# Minibinder edits against an ArsR family regulator

The target is an ArsR family transcriptional regulator from Alphaproteobacteria.

Target sequence: MNVREMIPASGKAADLLRSLSHPQRLLVLCALGKDERSVAELRELLGIDQVPMSQQLMRLRADGLVESRRDGTTAYYRITRPEVLTVVEALHSAFCR

Starting binder: SEEEEESEEEDEEDLQTYIEIFYALLEILKKLKKKGGKSAEEKIRVIVMFMLAALAEVAKAPNGNPELIDRMIDELEEVLEES

Co-folded model of the target and the binder:
């Protein structure tokens, strides 16, 4: 396998990687894992106020890292893409244990 | 909503973070190569893709270290070559 020839193909991963390099965004992704959590649950787990939490979640959704659904006034978030789960699980082992 | 954040421009100074991500993923890659199987092969492809993205970010850094980049490439190739 020729790594140097493969580097140009990594472009789609770059947005995900930049999000993963932000400490709070990585912690949000670690707290989600394979679970679905409300904003209130994430705030409780991470100790983050509502406005900063909403900003992190909006950015993660815009980057395609999480999806949201609503149940009444409550928004729930989850990681649904297998490749995102794979990377988050790997980084959870290294950074979030 | 200003979004977006020009705050991402500040991450260009996070060269060390990309290096750390690469080596964390390298350790996971080693475990997946030992495990084997179709499930591991699919995960290997994903992990390698993100390791390549981290390499690209390290290579773009103004203070990039060409010897480090070559070493990172060699280490990834060694793991991928394991027989």
């Amino acid at each position: 396998m020729n790594v140097r020839e493969m580097i140009p193909a990594s472009g789609k991963a770059a947005d995900l990687l930049r999000s993963l390099s932000h400490p709070q965004r990585l912690l949000v992704l670690c707290a989600l894992g394979k679970d679905e959590r409300s904003v209130a649950e994430l705030r409780e787990l991470l100790g983050i106020d509502q406005v900063p939490m909403s900003q992190q979640l909006m950015r993660l959704r815009a980057d395609g890292l999480v999806e949201s659904r609503r149940d009444g006034t409550t928004a729930y978030y989850r990681i649904t893409r297998p490749e995102v789960l794979t990377v988050v699980e790997a980084l959870h082992s290294a950074f979030c244990r | 909503s200003e979004e977006e954040e020009e705050s991402e421009e500040e991450d260009e100074e996070d060269l060390q973070t990309y290096i750390e991500i690469f080596y964390a993923l390298l350790e996971i890659l080693k475990k997946l190569k030992k495990k084997g199987g179709k499930s591991a092969e699919e995960k290997i492809r994903v992990i390698v893709m993100f390791m390549l993205a981290a390499l690209a970010e390290v290579a773009k850094a103004p203070n990039g270290n060409p010897e480090l980049i070559d070493r990172m490439i060699d280490e990834l190739e060694e793991v991928l070559e394991e027989s």

All structures and binding effects here are computational predictions, with no experimental measurements behind them.

## Trial 1: E2P + I21M

E2P + I21M is a probable improvement in predicted binding over the starting design. In binder helix 1, M21 keeps the isoleucine's contacts with target L17, S21 and F95, and reaches L20 in place of L91. A longer, flexible side chain may fit this largely hydrophobic patch better. Position 2 has no lasting target contact before or after, though its contribution cannot be separated. The pair becomes the current lead.

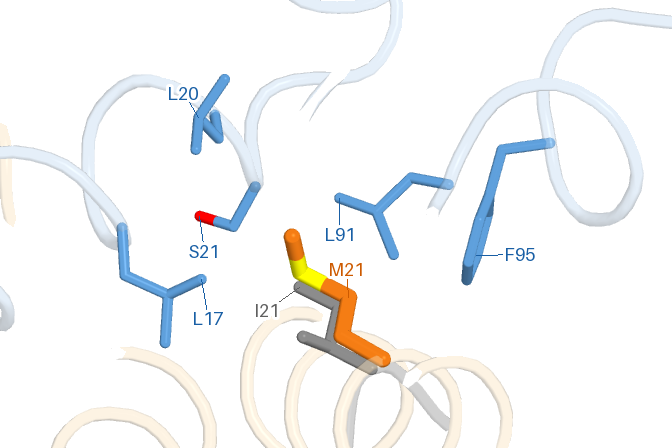
I21M beside target L17, L20, S21, L91 and F95, with the old side chain gray, the new one orange and target residues blue. Dashes in these pictures mark polar contacts in a single prediction; only those that persist from model to model count as bonds in the text.

## Trial 2: V46T + E81A

With V46T + E81A, the binder's predicted hold tightens. T46, in helix 2, lies against target E83 and T86 as valine did, and its hydroxyl may suit these polar neighbors. In helix 3, E81A removes a charge that only grazed target M1. The contacts do not single out a cause, and both edits carry forward.

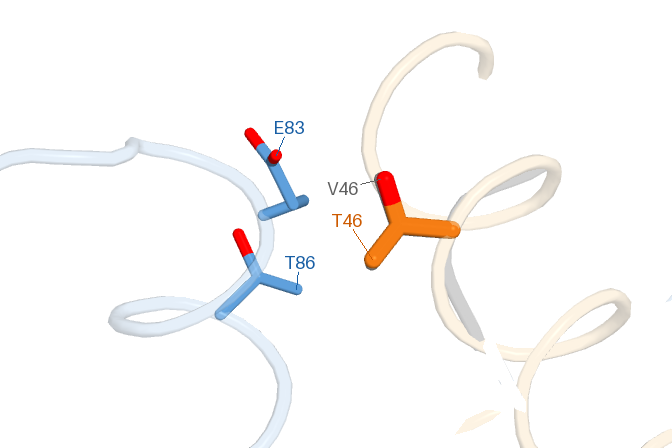
V46T with target E83 and T86.

## Trial 3: D70P

According to the prediction, D70P binds far worse than the current lead. Binder D70, in helix 3, loses its salt bridge to target R4. Binder I73 also leaves target V3 and R4, and binder Y18 leaves target R18. Proline both removes the charge and constrains the backbone, so the damage may extend beyond the salt bridge.

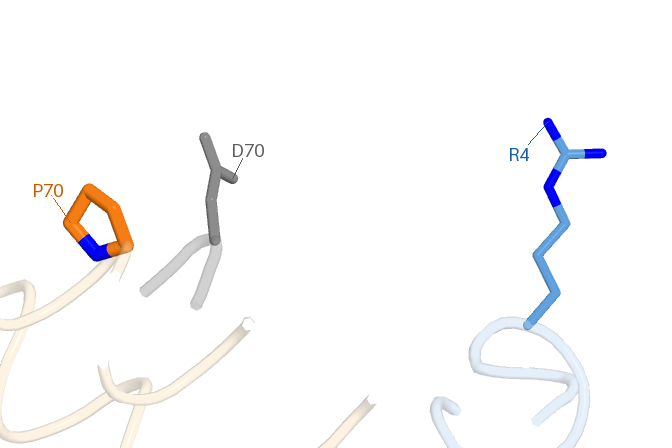
D70P with target R4.

## Trial 4: A56I + I73A

With A56I + I73A, the modelled binder holds the target much less firmly. Alanine at 73 gives up isoleucine's contacts with target V3 and R4, and the neighboring D70 salt bridge disappears. In helix 2, the larger I56 merely brushes target S10. Lost hydrophobic cover is a plausible cause, but the added bulk could also matter.

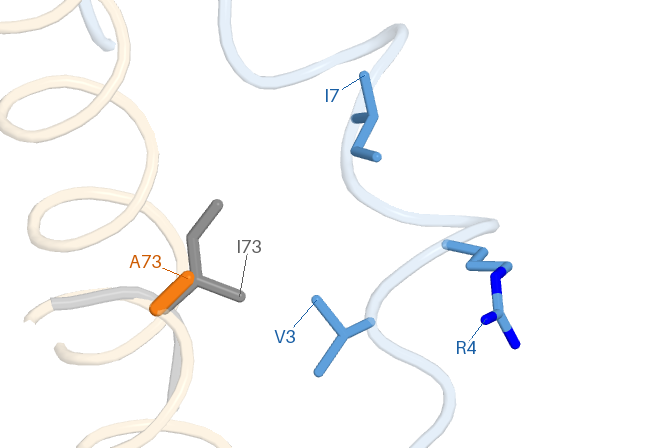
I73A with target V3, R4 and I7.

## Trial 5: L55F

L55F is a large predicted regression from the current lead. Binder L55, in helix 2, rests against target I7, whereas the phenylalanine variant yields no reliable bound arrangement. The rigid ring may be too large here, though the uncertain structure cannot confirm that.

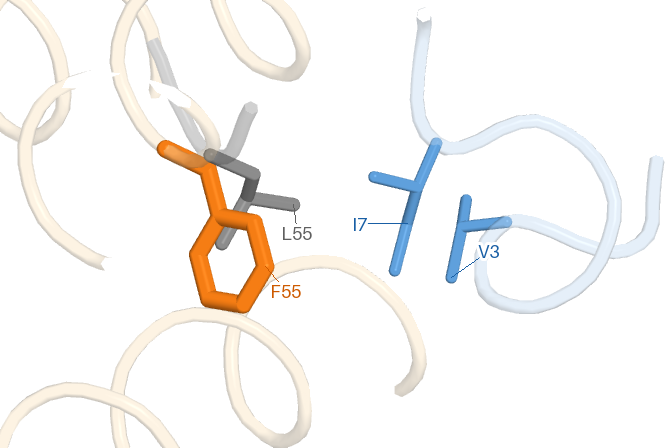
L55F with target V3 and I7.

## Trial 6: Y18L + A24Y

For binding, Y18L + A24Y is predicted to be harmful. In helix 1, L18 keeps target L17 but loses the tyrosine's reach to target R18 and S21. Y24 turns a glancing contact with target L91, A94 and F95 into a full one and hydrogen bonds to S93. However, binder M21, I28 and I47 lose target L17, A90 and T86, respectively. The new ring may make its contacts at its neighbors' expense.

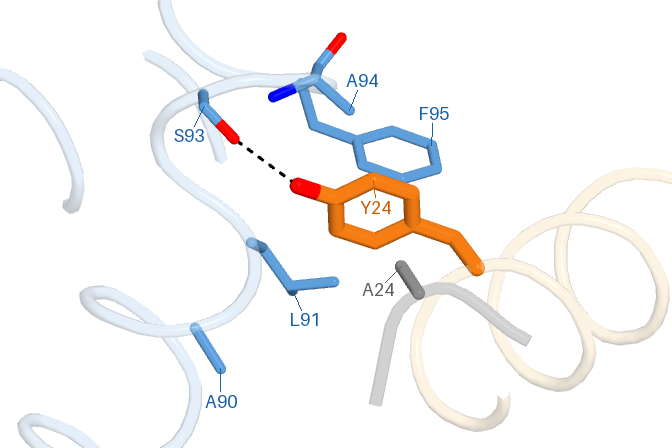
A24Y with target A90, L91, S93, A94 and F95.

## Trial 7: E20R

E20R is a probable improvement in computed binding. This helix 1 position stays against target F95 and gains a hydrogen bond to the backbone of target A94. Arginine can donate to a backbone carbonyl, which glutamate cannot, and that likely explains the gain. E20R joins the current lead.

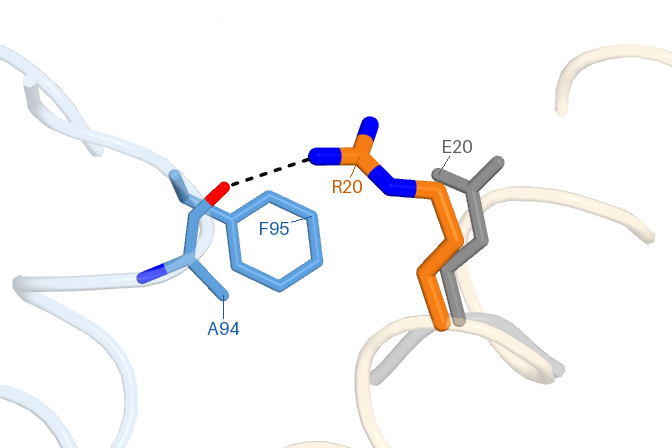
E20R with target A94 and F95.

## Trial 8: A53Q + D70E

With A53Q + D70E, the predicted hold loosens sharply. Q53, in helix 2, meets the same target A13, A14 and L17 as alanine, and E70 keeps the salt bridge to target R4. Elsewhere, binder M49 loses its contact with target S10, and binder E57 no longer lies against target R18. Glutamine may wedge the helices apart, but the longer acid at 70 is not cleared of blame.

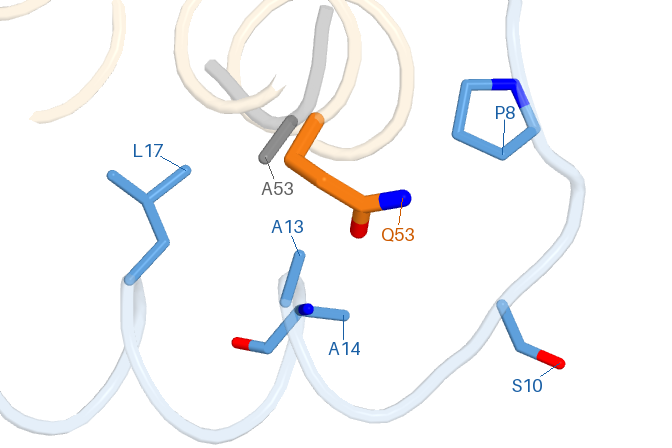
A53Q with target P8, S10, A13, A14 and L17.

## Trial 9: I28A + L55I

The I28A + L55I variant is predicted to bind better than the current lead. A28, in helix 1, still meets target A90, and I55 still meets target I7. Binder I73 now reaches I7 too, while binder A53 loses target L17. Less bulk at 28 and different branching at 55 may let the helices settle more comfortably. Both edits carry forward.

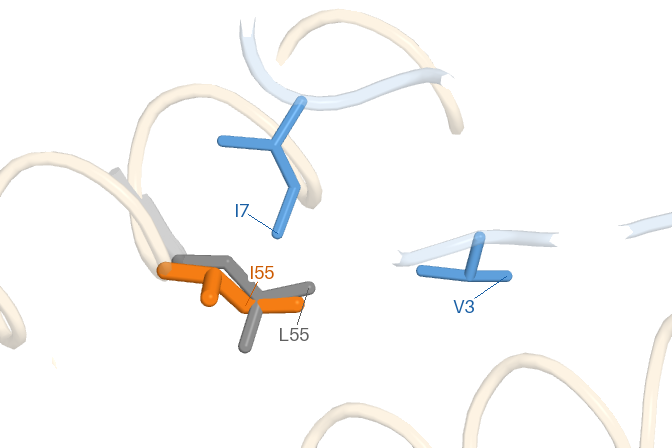
L55I with target V3 and I7.

## Trial 10: A24L + E77L

With A24L + E77L, the modelled grip is much weaker. L77, in helix 3, loses contact with target V3, including glutamate's hydrogen bond to its backbone. L24 presses on target L91, while binder R20 loses its bond to target A94, and binder M49 and I55 leave target S10 and I7. A new salt bridge from binder D14 to target R18 does not compensate. Crowding at 24, the missing bond at 77, or both could be responsible.

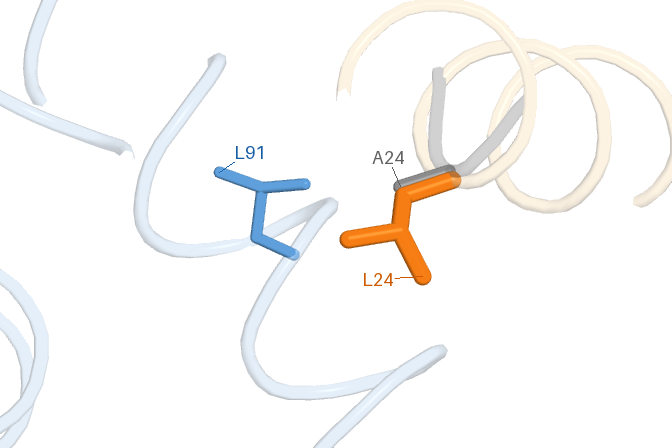
A24L with target L91, the old binder superimposed on the new pose.

## Trial 11: R45K

R45K shows essentially no predicted change from the current lead. Neither side chain at this helix 2 position engages the target consistently, and the charge is conserved. The edit is not kept.

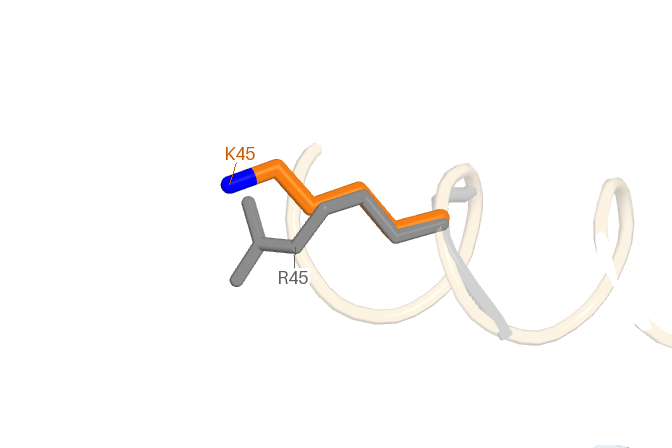
R45K, with no target residue near enough to draw.

## Trial 12: K60R + L80V

For predicted binding, K60R + L80V is inconsequential. Binder position 60 remains a positive charge near target R18. In helix 3, V80 keeps target M1 and adds V3, while binder V48 and M49 gain contacts with target M6. These gains may offset the loss of the D70 salt bridge and of the contacts from binder I55 to target I7 and binder I73 to target V3. The current lead stays.

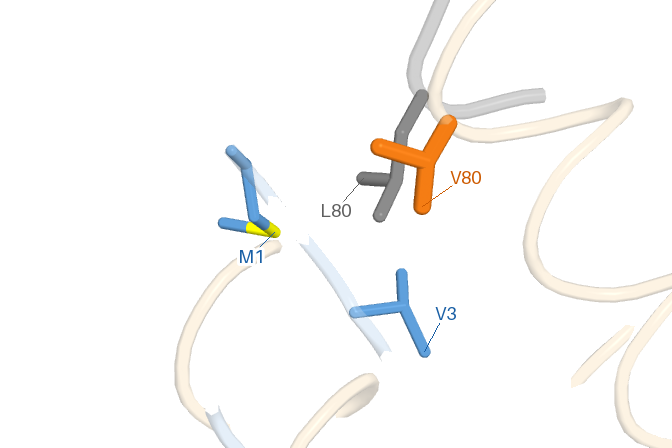
L80V with target M1 and V3.

## Trial 13: E42K

E42K is a probable wash in the prediction. This helix 2 position has no persistent target contact with either charge, which likely explains the tolerance. It is not adopted.

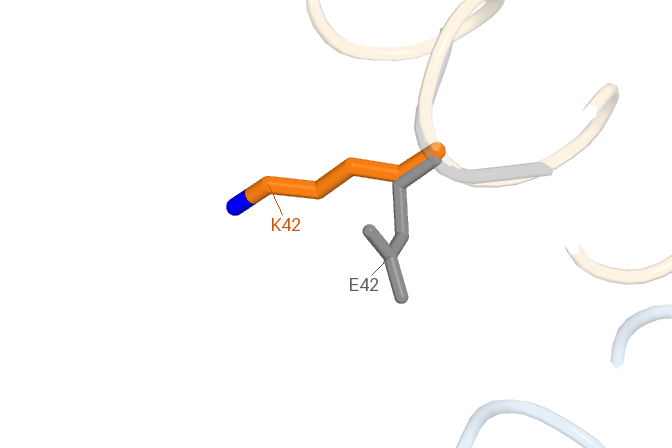
E42K, with no target residue within drawing range.

## Trial 14: Y18R + E57Y

With Y18R + E57Y, the predicted hold is about unchanged. The binder's new arginine keeps target L17 but loses S21. Y57, in helix 2, gives up the salt bridge to target R18, while binder K60 is no longer close to that same positive charge. Lost attraction and relieved repulsion may roughly cancel. Neither edit is kept.

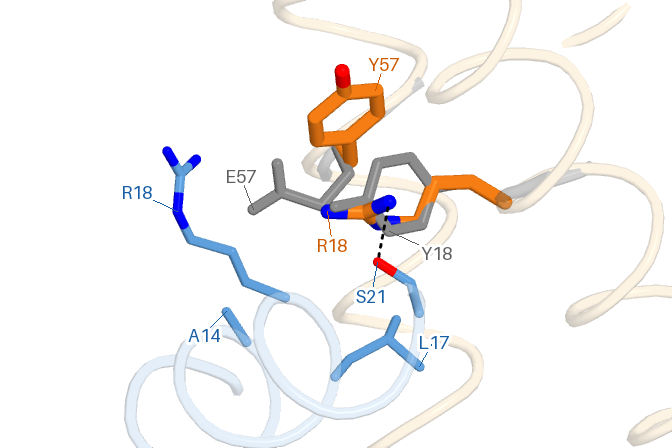
Y18R + E57Y with target A14, L17, R18 and S21.

## Trial 15: L25H + K60R

The L25H + K60R variant is predicted to bind far worse than the current lead. H25, in helix 1, still touches target L91, and R60 has no lasting target contact. Since K60R was tolerated alongside L80V, suspicion falls on placing a polar ring against a hydrophobic leucine, though L25H is not tested alone.

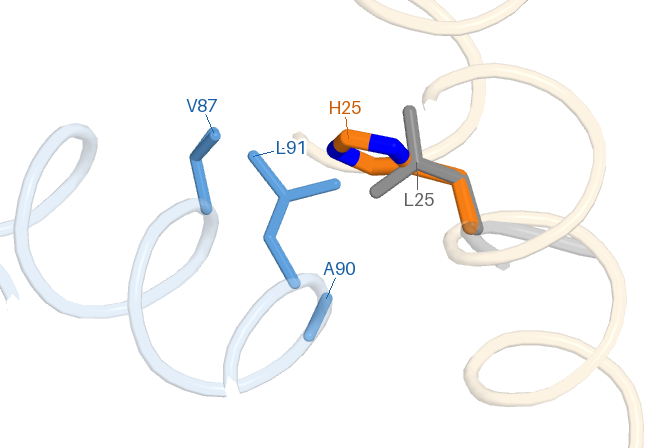
L25H with target V87, A90 and L91.

## Trial 16: A53G + E82S

With A53G + E82S, the modelled binder holds about as firmly. Glycine only skims target S10, A14 and L17, where alanine sat against A13 and A14. Binder E57 gains target A14, and binder M21 loses target L17. Loop position 82 stays out of steady contact. Position 53 seems to tolerate shrinking, but the current lead stays.

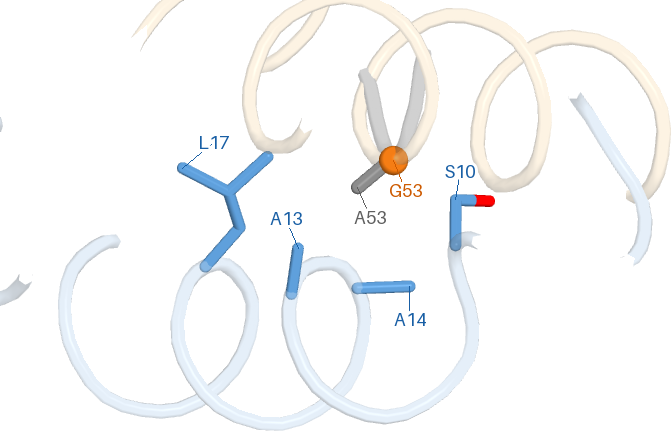
A53G with target S10, A13, A14 and L17.

## The final design

The best design comes from trial 9 and carries E2P + E20R + I21M + I28A + V46T + L55I + E81A. It is predicted to bind far better than the start, with a confidently modelled interface.

Final binder: SPEEEESEEEDEEDLQTYIRMFYALLEALKKLKKKGGKSAEEKIRTIVMFMLAAIAEVAKAPNGNPELIDRMIDELEEVLAES

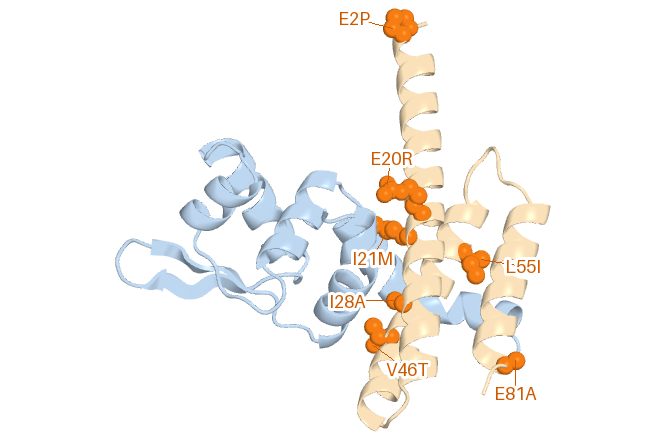
The final complex, with the target pale blue, the binder pale orange and the changed side chains as orange spheres.

## What this target wants

The predictions favor a closely fitted hydrophobic core. Binder M21 and L25 cover target L17, L20, L91 and F95, while binder F50, never varied, lies against target A13, L16, L17 and V87. Near the target's N-terminus, aliphatic side chains at binder 52, 55, 73, 76 and 80 cover M1, V3, M6 and I7.

Around this core, the predictions favor a donor at binder 20 for the backbone of target A94, the clearest isolated gain. They also support keeping binder E77 for the backbone of target V3 and binder T46 beside target E83 and T86. The salt bridges from binder D70 and E57 appear less essential, since each disappears in a variant with no net cost.

Small residues appear to suit binder 24, 28 and 53, which sit near target alanines. The clearest things to avoid are phenylalanine at 55 and proline at 70. Paired edits also argue, less certainly, against bulk at 24 or 53, histidine at 25, alanine at 73 and leucine at 77.